The target is the DUF3013 domain-containing protein from Jeotgalibaca.

Target sequence: MQKNIINKIKETLEDMNMPCEWRVEWFKQKHMIEIVVMIPVAMPLDERVSDQYGTVNSHDQFVFEETILLFDSRLAEIKNDNYLLSIPFDKEDGLYGGTIEALCKILRVSVVQAISDLNEFIHDNQTVLFEMKWHNDNYLSTIKTMKDLNRFDYVVYSYPSDITEKVVDENEVE

Starting minibinder sequence: NVAERYGFEYTPDLEKRTKKFKKFLEKNLEKYQKQLELGSEGAEGRIEYAKKFIEILNEVEEELERQKAAL

Predicted structure:
Amino acid sequence: MQKNIINKIKETLEDMNMPCEWRVEWFKQKHMIEIVVMIPVAMPLDERVSDQYGTVNSHDQFVFEETILLFDSRLAEIKNDNYLLSIPFDKEDGLYGGTIEALCKILRVSVVQAISDLNEFIHDNQTVLFEMKWHNDNYLSTIKTMKDLNRFDYVVYSYPSDITEKVVDENEVE
Amino acid sequence: NVAERYGFEYTPDLEKRTKKFKKFLEKNLEKYQKQLELGSEGAEGRIEYAKKFIEILNEVEEELERQKAAL
């Protein structure tokens, strides 16, 4: 497997058995990589409305998506702030594998919490808002702990090559 | 009529649920529209689905307001 950032992210998410579907998208001309988690939502309002929206065809189920953005600090232009997290990096420096592993680990924590919070949002009339949360202190602590225990992966993963990288929209396949 | 199609009657609970689900979908639609601007594959489909569901919820809200006013 090529040692690039996108492949490392995919391998890491696959190895940790993410509890939702996901995709990694490379927007080459925008100098951006997006990690997208996709959580299906059973949208019942009450039993009669829910029966008409969701129970006939699973392909019509709404899917909540949330995104982590990795962007080149020099070349990318960020036009919106609707991301769970936005991480600048230098394309020429790449990213450490340990950073990617910590990022994916805390993303998994956020997904598990989001699944629970969405269920509460759907079923509890007093819960009027849902927002997926990023736990930045845990993310930073994870990196520090990995380094303190000599488990941090200092292998540098490179930005993908133009020649070999296809459109990347994969999720949990297998 | 949407009430006949889906077979509902006004309750405060249904009104609250409809409003929050519509707000939730509208927030996500905004996100999908930004994904489309980036060239995300499949964004058009995500947008179309969200818009169709929002249209249904708009019809539900209008009927609920009519039913509520008749109380």

All structures and changes in binding described here are computational predictions, and none has been confirmed by measurement.

## Mutant 1: E37M

With E37M, the modelled interface is essentially unchanged from the starting design. Binder Glu37, in helix 2, only grazes target Lys30. Met37 forms a hydrogen bond to that lysine through its backbone, which requires no particular side chain. The starting design remains the parent sequence.

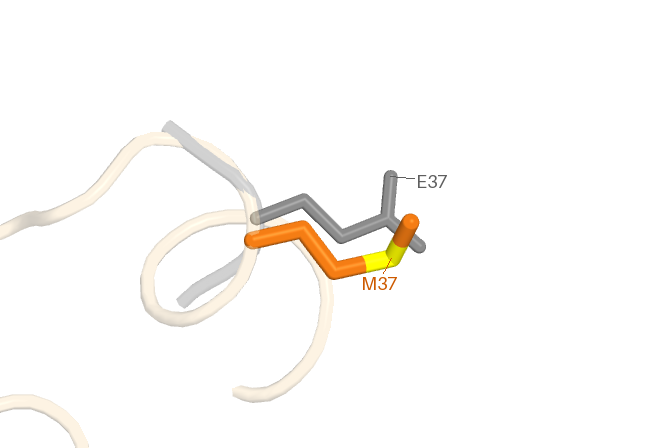
E37M, with the old side chain in gray and the new one in orange; target residues, blue in the close-ups, are too distant to be drawn here. Dashes in these pictures mark polar contacts in a single prediction; the text goes by what most predictions agree on, which may be fewer bonds.

## Mutant 2: K31E

The modelled interface deteriorates sharply with K31E. Binder Lys31, in helix 2, forms a salt bridge with target Glu66, hydrogen-bonds to the backbone of Glu65 and rests against Asn82. The mutant cannot be placed reliably on the target, plausibly because it brings a carboxylate to an already acidic strand. Lys31 is retained.

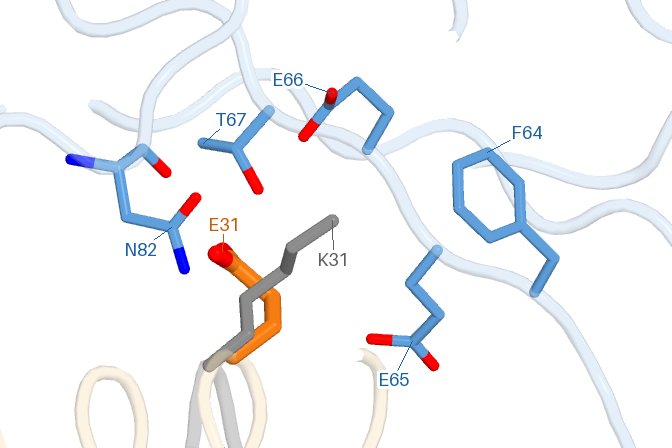
K31E overlaid on the parent pose, with target Glu65, Glu66 and Asn82.

## Mutant 3: N28T+K31M

N28T+K31M causes a large deterioration of the modelled interface and is discarded. In the parent sequence, Asn28 of helix 2 lies against target Phe62 and Phe64, while Lys31 pairs with target Glu66. No dependable binding mode emerges for the mutant. Methionine approximates the shape of lysine without its charge, which may explain the loss, but the two substitutions are not tested separately.

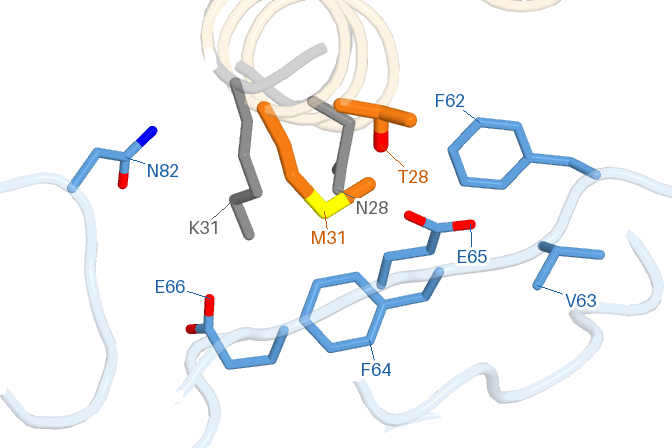
N28T+K31M overlaid on the parent pose, with target Phe62, Phe64, Glu66 and Asn82.

## Mutant 4: Y49R

The modelled interface improves with Y49R. Binder Tyr49, in helix 3, contacts target Asp60, Gln61 and Phe62, whereas Arg49 has no persistent partner in this model, so direct contacts do not explain the gain. A positive charge may suit the acidic surface nearby. Y49R enters the parent sequence.

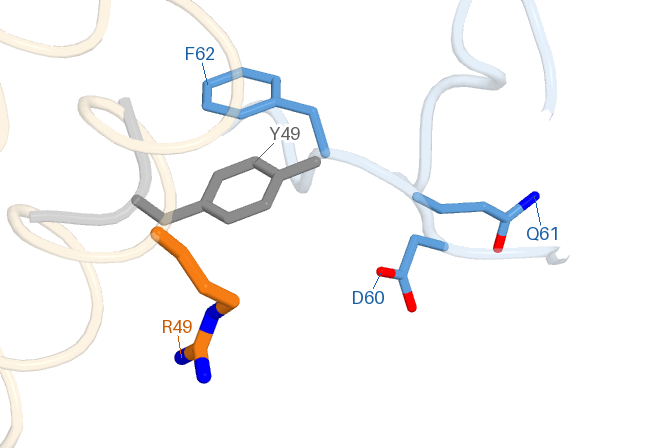
Y49R beside target Asp60, Gln61 and Phe62.

## Mutant 5: L38D

L38D improves the modelled interface and is carried forward with Y49R. In helix 2, binder Leu38 leans on target Phe27 and Lys30; Asp38 instead contacts target Ile78 and hydrogen-bonds to Tyr83. Binder Tyr32 and Gln35 gain hydrogen bonds to the backbone of target Glu65 and Asn82, respectively, and binder Lys34 also meets Asn82. These additions appear to outweigh some lost packing, including that of binder Phe24 on target Val41 and binder Asn28 on target Phe62.

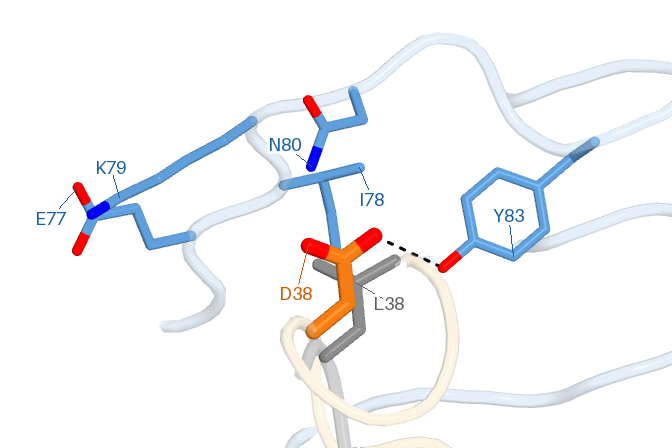
L38D, with the old binder overlaid on the new pose, beside target Ile78, Asn80 and Tyr83.

## Mutant 6: K31Y

With K31Y, the modelled interface deteriorates severely. Binder Lys31 pairs with target Glu66 and contacts Asn82 in the parent sequence, whereas the mutant has no well-defined position on the target. Tyrosine can donate a hydrogen bond, but its bulky, neutral side chain presumably cannot stand in for the ion pair. The substitution is rejected.

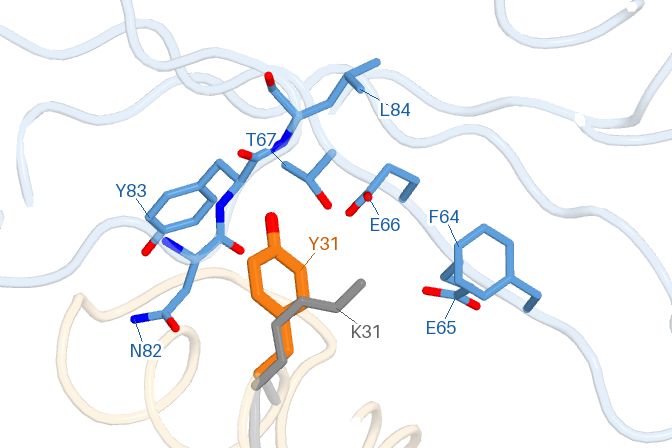
K31Y overlaid on the parent pose, with target Glu66, Asn82 and Tyr83.

## Mutant 7: R17E

R17E leaves the modelled interface about the same. Binder Arg17, in helix 2, hydrogen-bonds to the backbone of target Pro44, while Glu17 only brushes Pro44 and Asn125. Other contacts may compensate: binder Arg49 settles against target Phe62 and Val63, and binder Lys52 forms a salt bridge with target Asp60. The parent sequence keeps Arg17.

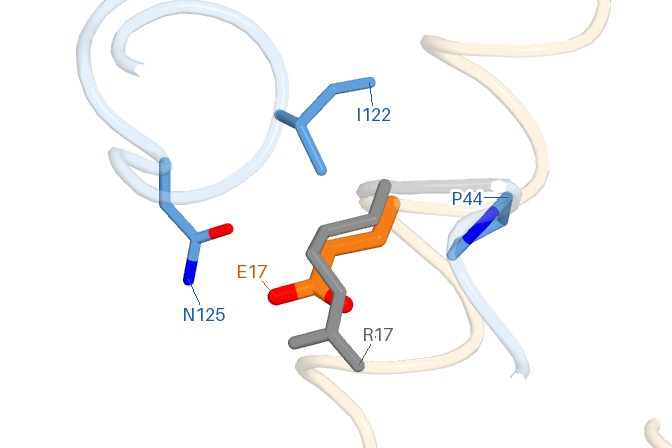
R17E near target Pro44, Ile122 and Asn125.

## Mutant 8: E41D

The modelled interface holds steady with E41D, which is not adopted. Both acidic side chains at this helix 3 position lie against target Phe27, suggesting that the contact tolerates the loss of a methylene group. Binder Arg49 gains contact with target Phe62, without a clear net benefit.

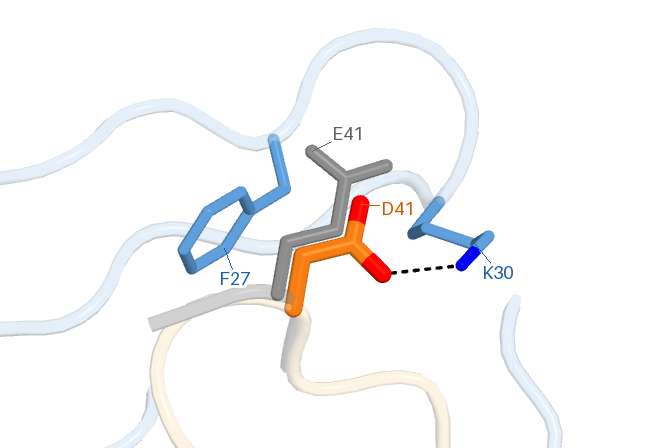
E41D beside target Phe27 and Lys30.

## Mutant 9: R5I+K31Q

For R5I+K31Q, the modelled interface deteriorates markedly, and the parent sequence stands. Binder Arg5, in helix 1, makes only marginal contact with target Val49 and Ser50, whereas Lys31 holds the salt bridge to target Glu66. The mutant yields no reliable complex. The earlier results at position 31 make K31Q the likelier cause, although this pair alone cannot establish that.

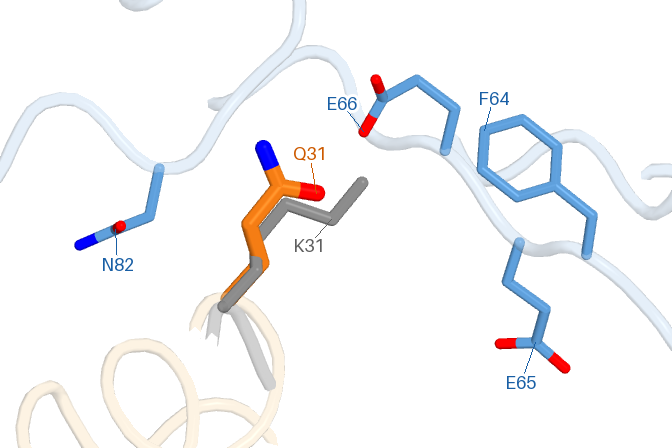
K31Q from the double mutant, overlaid on the parent pose, with target Glu65, Glu66 and Asn82.

## Mutant 10: F24L

F24L produces a large deterioration of the modelled interface. Binder Phe24, in helix 2, sits among target Phe62, Phe64, Leu118, Phe121 and Phe130. Leu24 reaches most of these and Ile122, but not Phe130, and the binder shifts. Binder Arg17, Lys20 and Phe21 find new packing, but the hydrogen bonds from binder Asp13 to target Asn125 and from binder Tyr32 to the target Glu65 backbone are lost. This largely aromatic patch seems to need the size and flat face of a ring, so Phe24 stays.

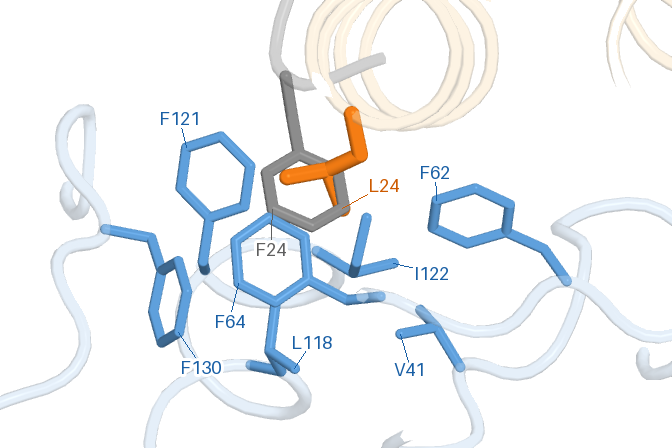
F24L among target Phe62, Phe64, Leu118, Phe121, Ile122 and Phe130.

## Mutant 11: G7K+L71Q

G7K+L71Q has no appreciable effect on the modelled interface. Binder Gly7, in a loop, lies at the fringe of target Asp46 and Arg48, and Lys7 contacts target Val49 instead. At the binder's C terminus, neither Leu71 nor Gln71 engages the target consistently. Both positions appear peripheral, and neither substitution is kept.

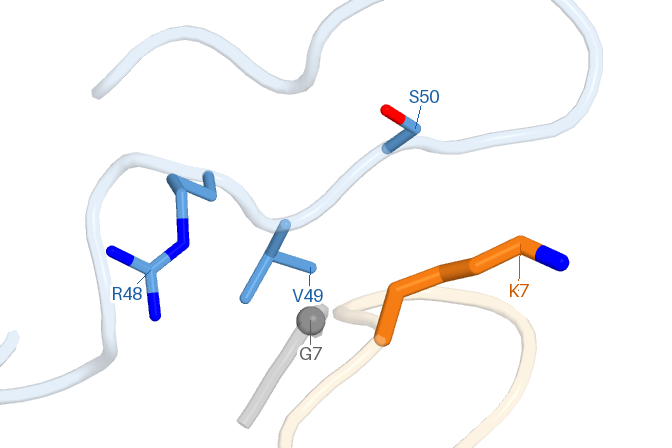
G7K near target Arg48, Val49 and Ser50.

## Mutant 12: K20Y

The modelled interface deteriorates greatly with K20Y. Binder Lys20, in helix 2, hydrogen-bonds to the backbone of target Phe121, Asp124 and Thr127, where a helix gives way to a loop. Tyr20 keeps only the packing against target Val128, and the binder moves, losing contacts at Tyr32, Gln35 and Asp38. An ammonium group can donate to several carbonyls at once, an arrangement that a phenol is unlikely to reproduce. The substitution is discarded.

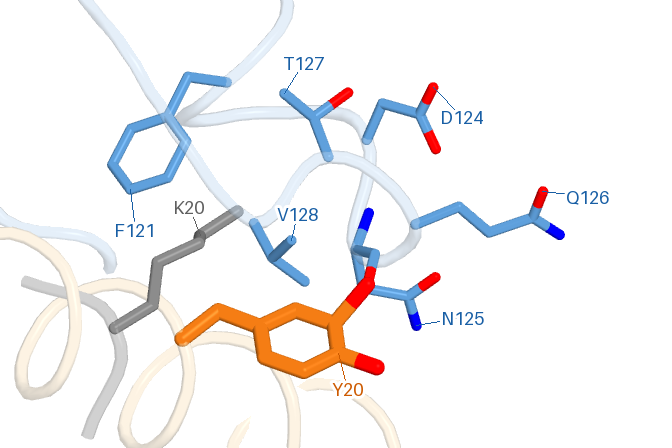
K20Y beside target Phe121, Asp124, Thr127 and Val128.

## Mutant 13: K31G

K31G leads to a steep deterioration of the modelled interface and is rejected. Glycine removes the binder side chain that reaches target Glu66 and Asn82, and no trustworthy placement is found. It may also destabilize helix 2, but the lost positive charge is the feature shared with the other substitutions at this position.

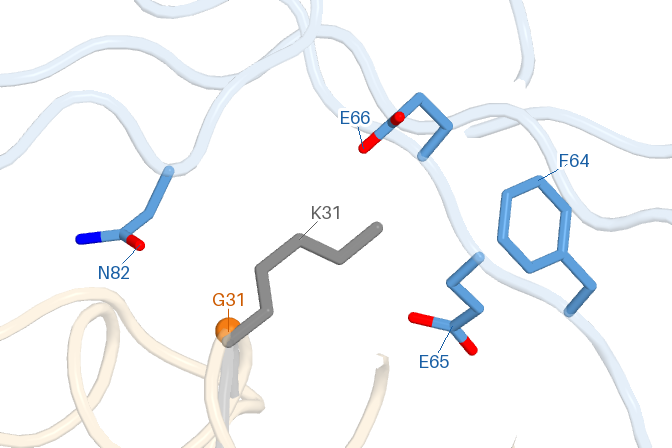
K31G overlaid on the parent pose, with target Glu65, Glu66 and Asn82.

## Mutant 14: F21A+R46K

With F21A+R46K, the modelled interface deteriorates substantially. In helix 2, binder Phe21 covers target Val41, Pro44 and Ile122, of which Ala21 reaches only Pro44. In helix 3, binder Arg46 forms salt bridges with target Glu25, Glu34 and Glu65, of which Lys46 keeps only Glu65. Binder Asp38 also loses its hold on target Ile78 and Tyr83. Either the smaller hydrophobic surface or the loss of the broad guanidinium group could be responsible, or both. Neither substitution is kept.

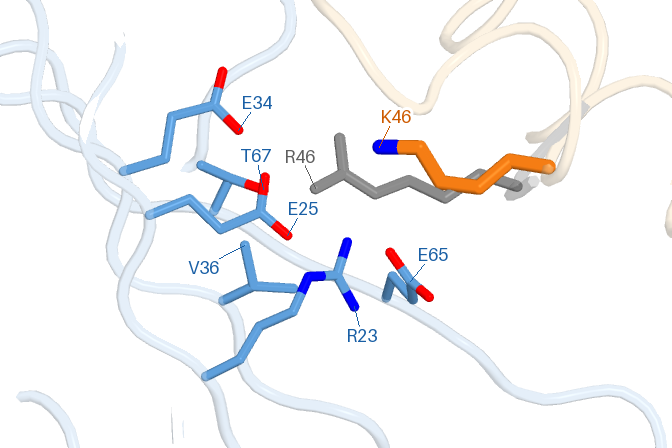
R46K among target Arg23, Glu25, Glu34 and Glu65.

## Mutant 15: F24N+V60D

The modelled interface deteriorates sharply with F24N+V60D. In the parent sequence, Phe24 occupies the target's aromatic patch and Val60, in helix 3, contacts target Leu45. Both substitutions put polar groups where nonpolar ones fit, which may explain why the mutant has no dependable binding mode. Their separate contributions are unresolved, and the pair is discarded.

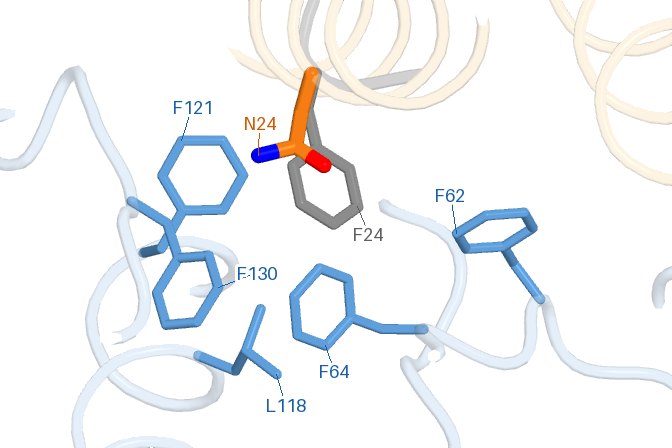
F24N overlaid on the parent pose, with target Phe62, Phe64, Leu118, Phe121 and Phe130.

## Mutant 16: K31Q

With K31Q alone, the modelled interface deteriorates severely. Glutamine is long and polar but cannot form the salt bridge from binder position 31 to target Glu66, and the mutant cannot be positioned reliably. K31Q is therefore sufficient to account for the outcome of R5I+K31Q, while the effect of R5I remains unknown. The parent sequence is unchanged.

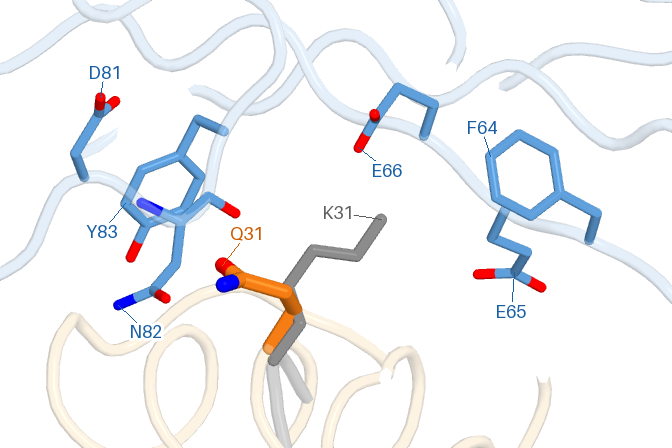
K31Q overlaid on the parent pose, with target Glu66, Asp81, Asn82 and Tyr83.

## Mutant 17: K52E+L57M

K52E+L57M improves the modelled interface, and both helix 3 substitutions are adopted. Neither Lys52 nor Glu52 has a persistent target partner, and Met57 lies against target Met43 as Leu57 does. Elsewhere, binder Tyr6, Tyr32 and Asp38 gain packing with target Met43, Glu65 and Asn80, respectively. Binder Phe21 loses contact with target Val41, and binder Arg49 loses a salt bridge to target Glu65. These changes do not clearly explain the gain, which cannot be assigned to either substitution.

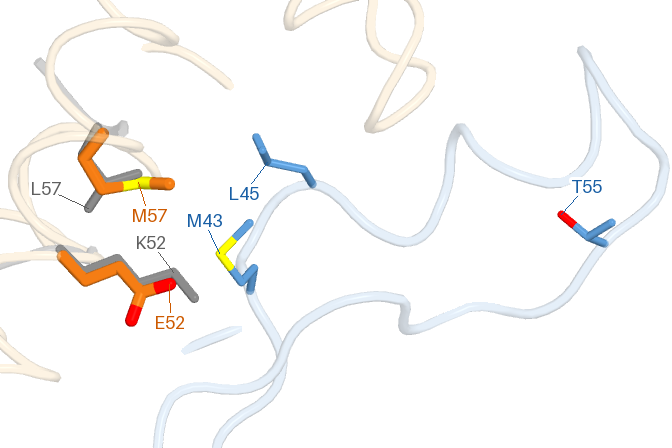
K52E+L57M with target Met43, Leu45 and Thr55.

## Overall result and target preferences

The best design combines Y49R+L38D+K52E+L57M. Its modelled interface is greatly improved over that of the starting design and is predicted with confidence.

Final sequence: NVAERYGFEYTPDLEKRTKKFKKFLEKNLEKYQKQLEDGSEGAEGRIERAKEFIEIMNEVEEELERQKAAL

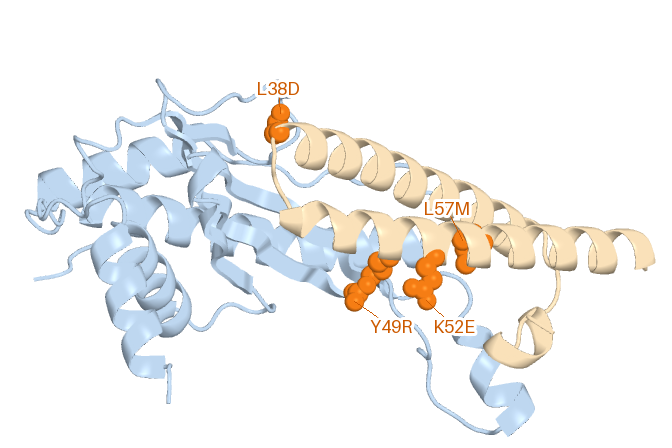
The final complex, with the target in pale blue, the binder in pale orange and the side chains that differ from the start as orange spheres.

The predictions favor a binder whose helix 2 presents an aromatic core flanked by lysines. Binder Phe24 fills the patch formed by target Phe62, Phe64, Leu118, Phe121 and Phe130. On one side, binder Lys20 donates hydrogen bonds to the target backbone at Phe121, Asp124 and Thr127; on the other, binder Lys31 pairs with target Glu66. At binder position 38, aspartate is preferred to leucine and engages the target loop from Ile78 to Tyr83.

The models also favor keeping binder Phe21 against target Pro44 and Ile122, and binder Arg46 among target Glu25, Glu34 and Glu65, although these two are only tested together. In helix 3, arginine is preferred to tyrosine at position 49, and Glu52 with Met57 is favored as a pair. Binder positions 7, 17, 37, 41 and 71 tolerate the substitutions tried, without predicted benefit.

The changes to avoid, according to the predictions, are a neutral or acidic residue at binder position 31, tyrosine at 20, and loss of the aromatic ring at 24, even when the replacement is as hydrophobic as leucine.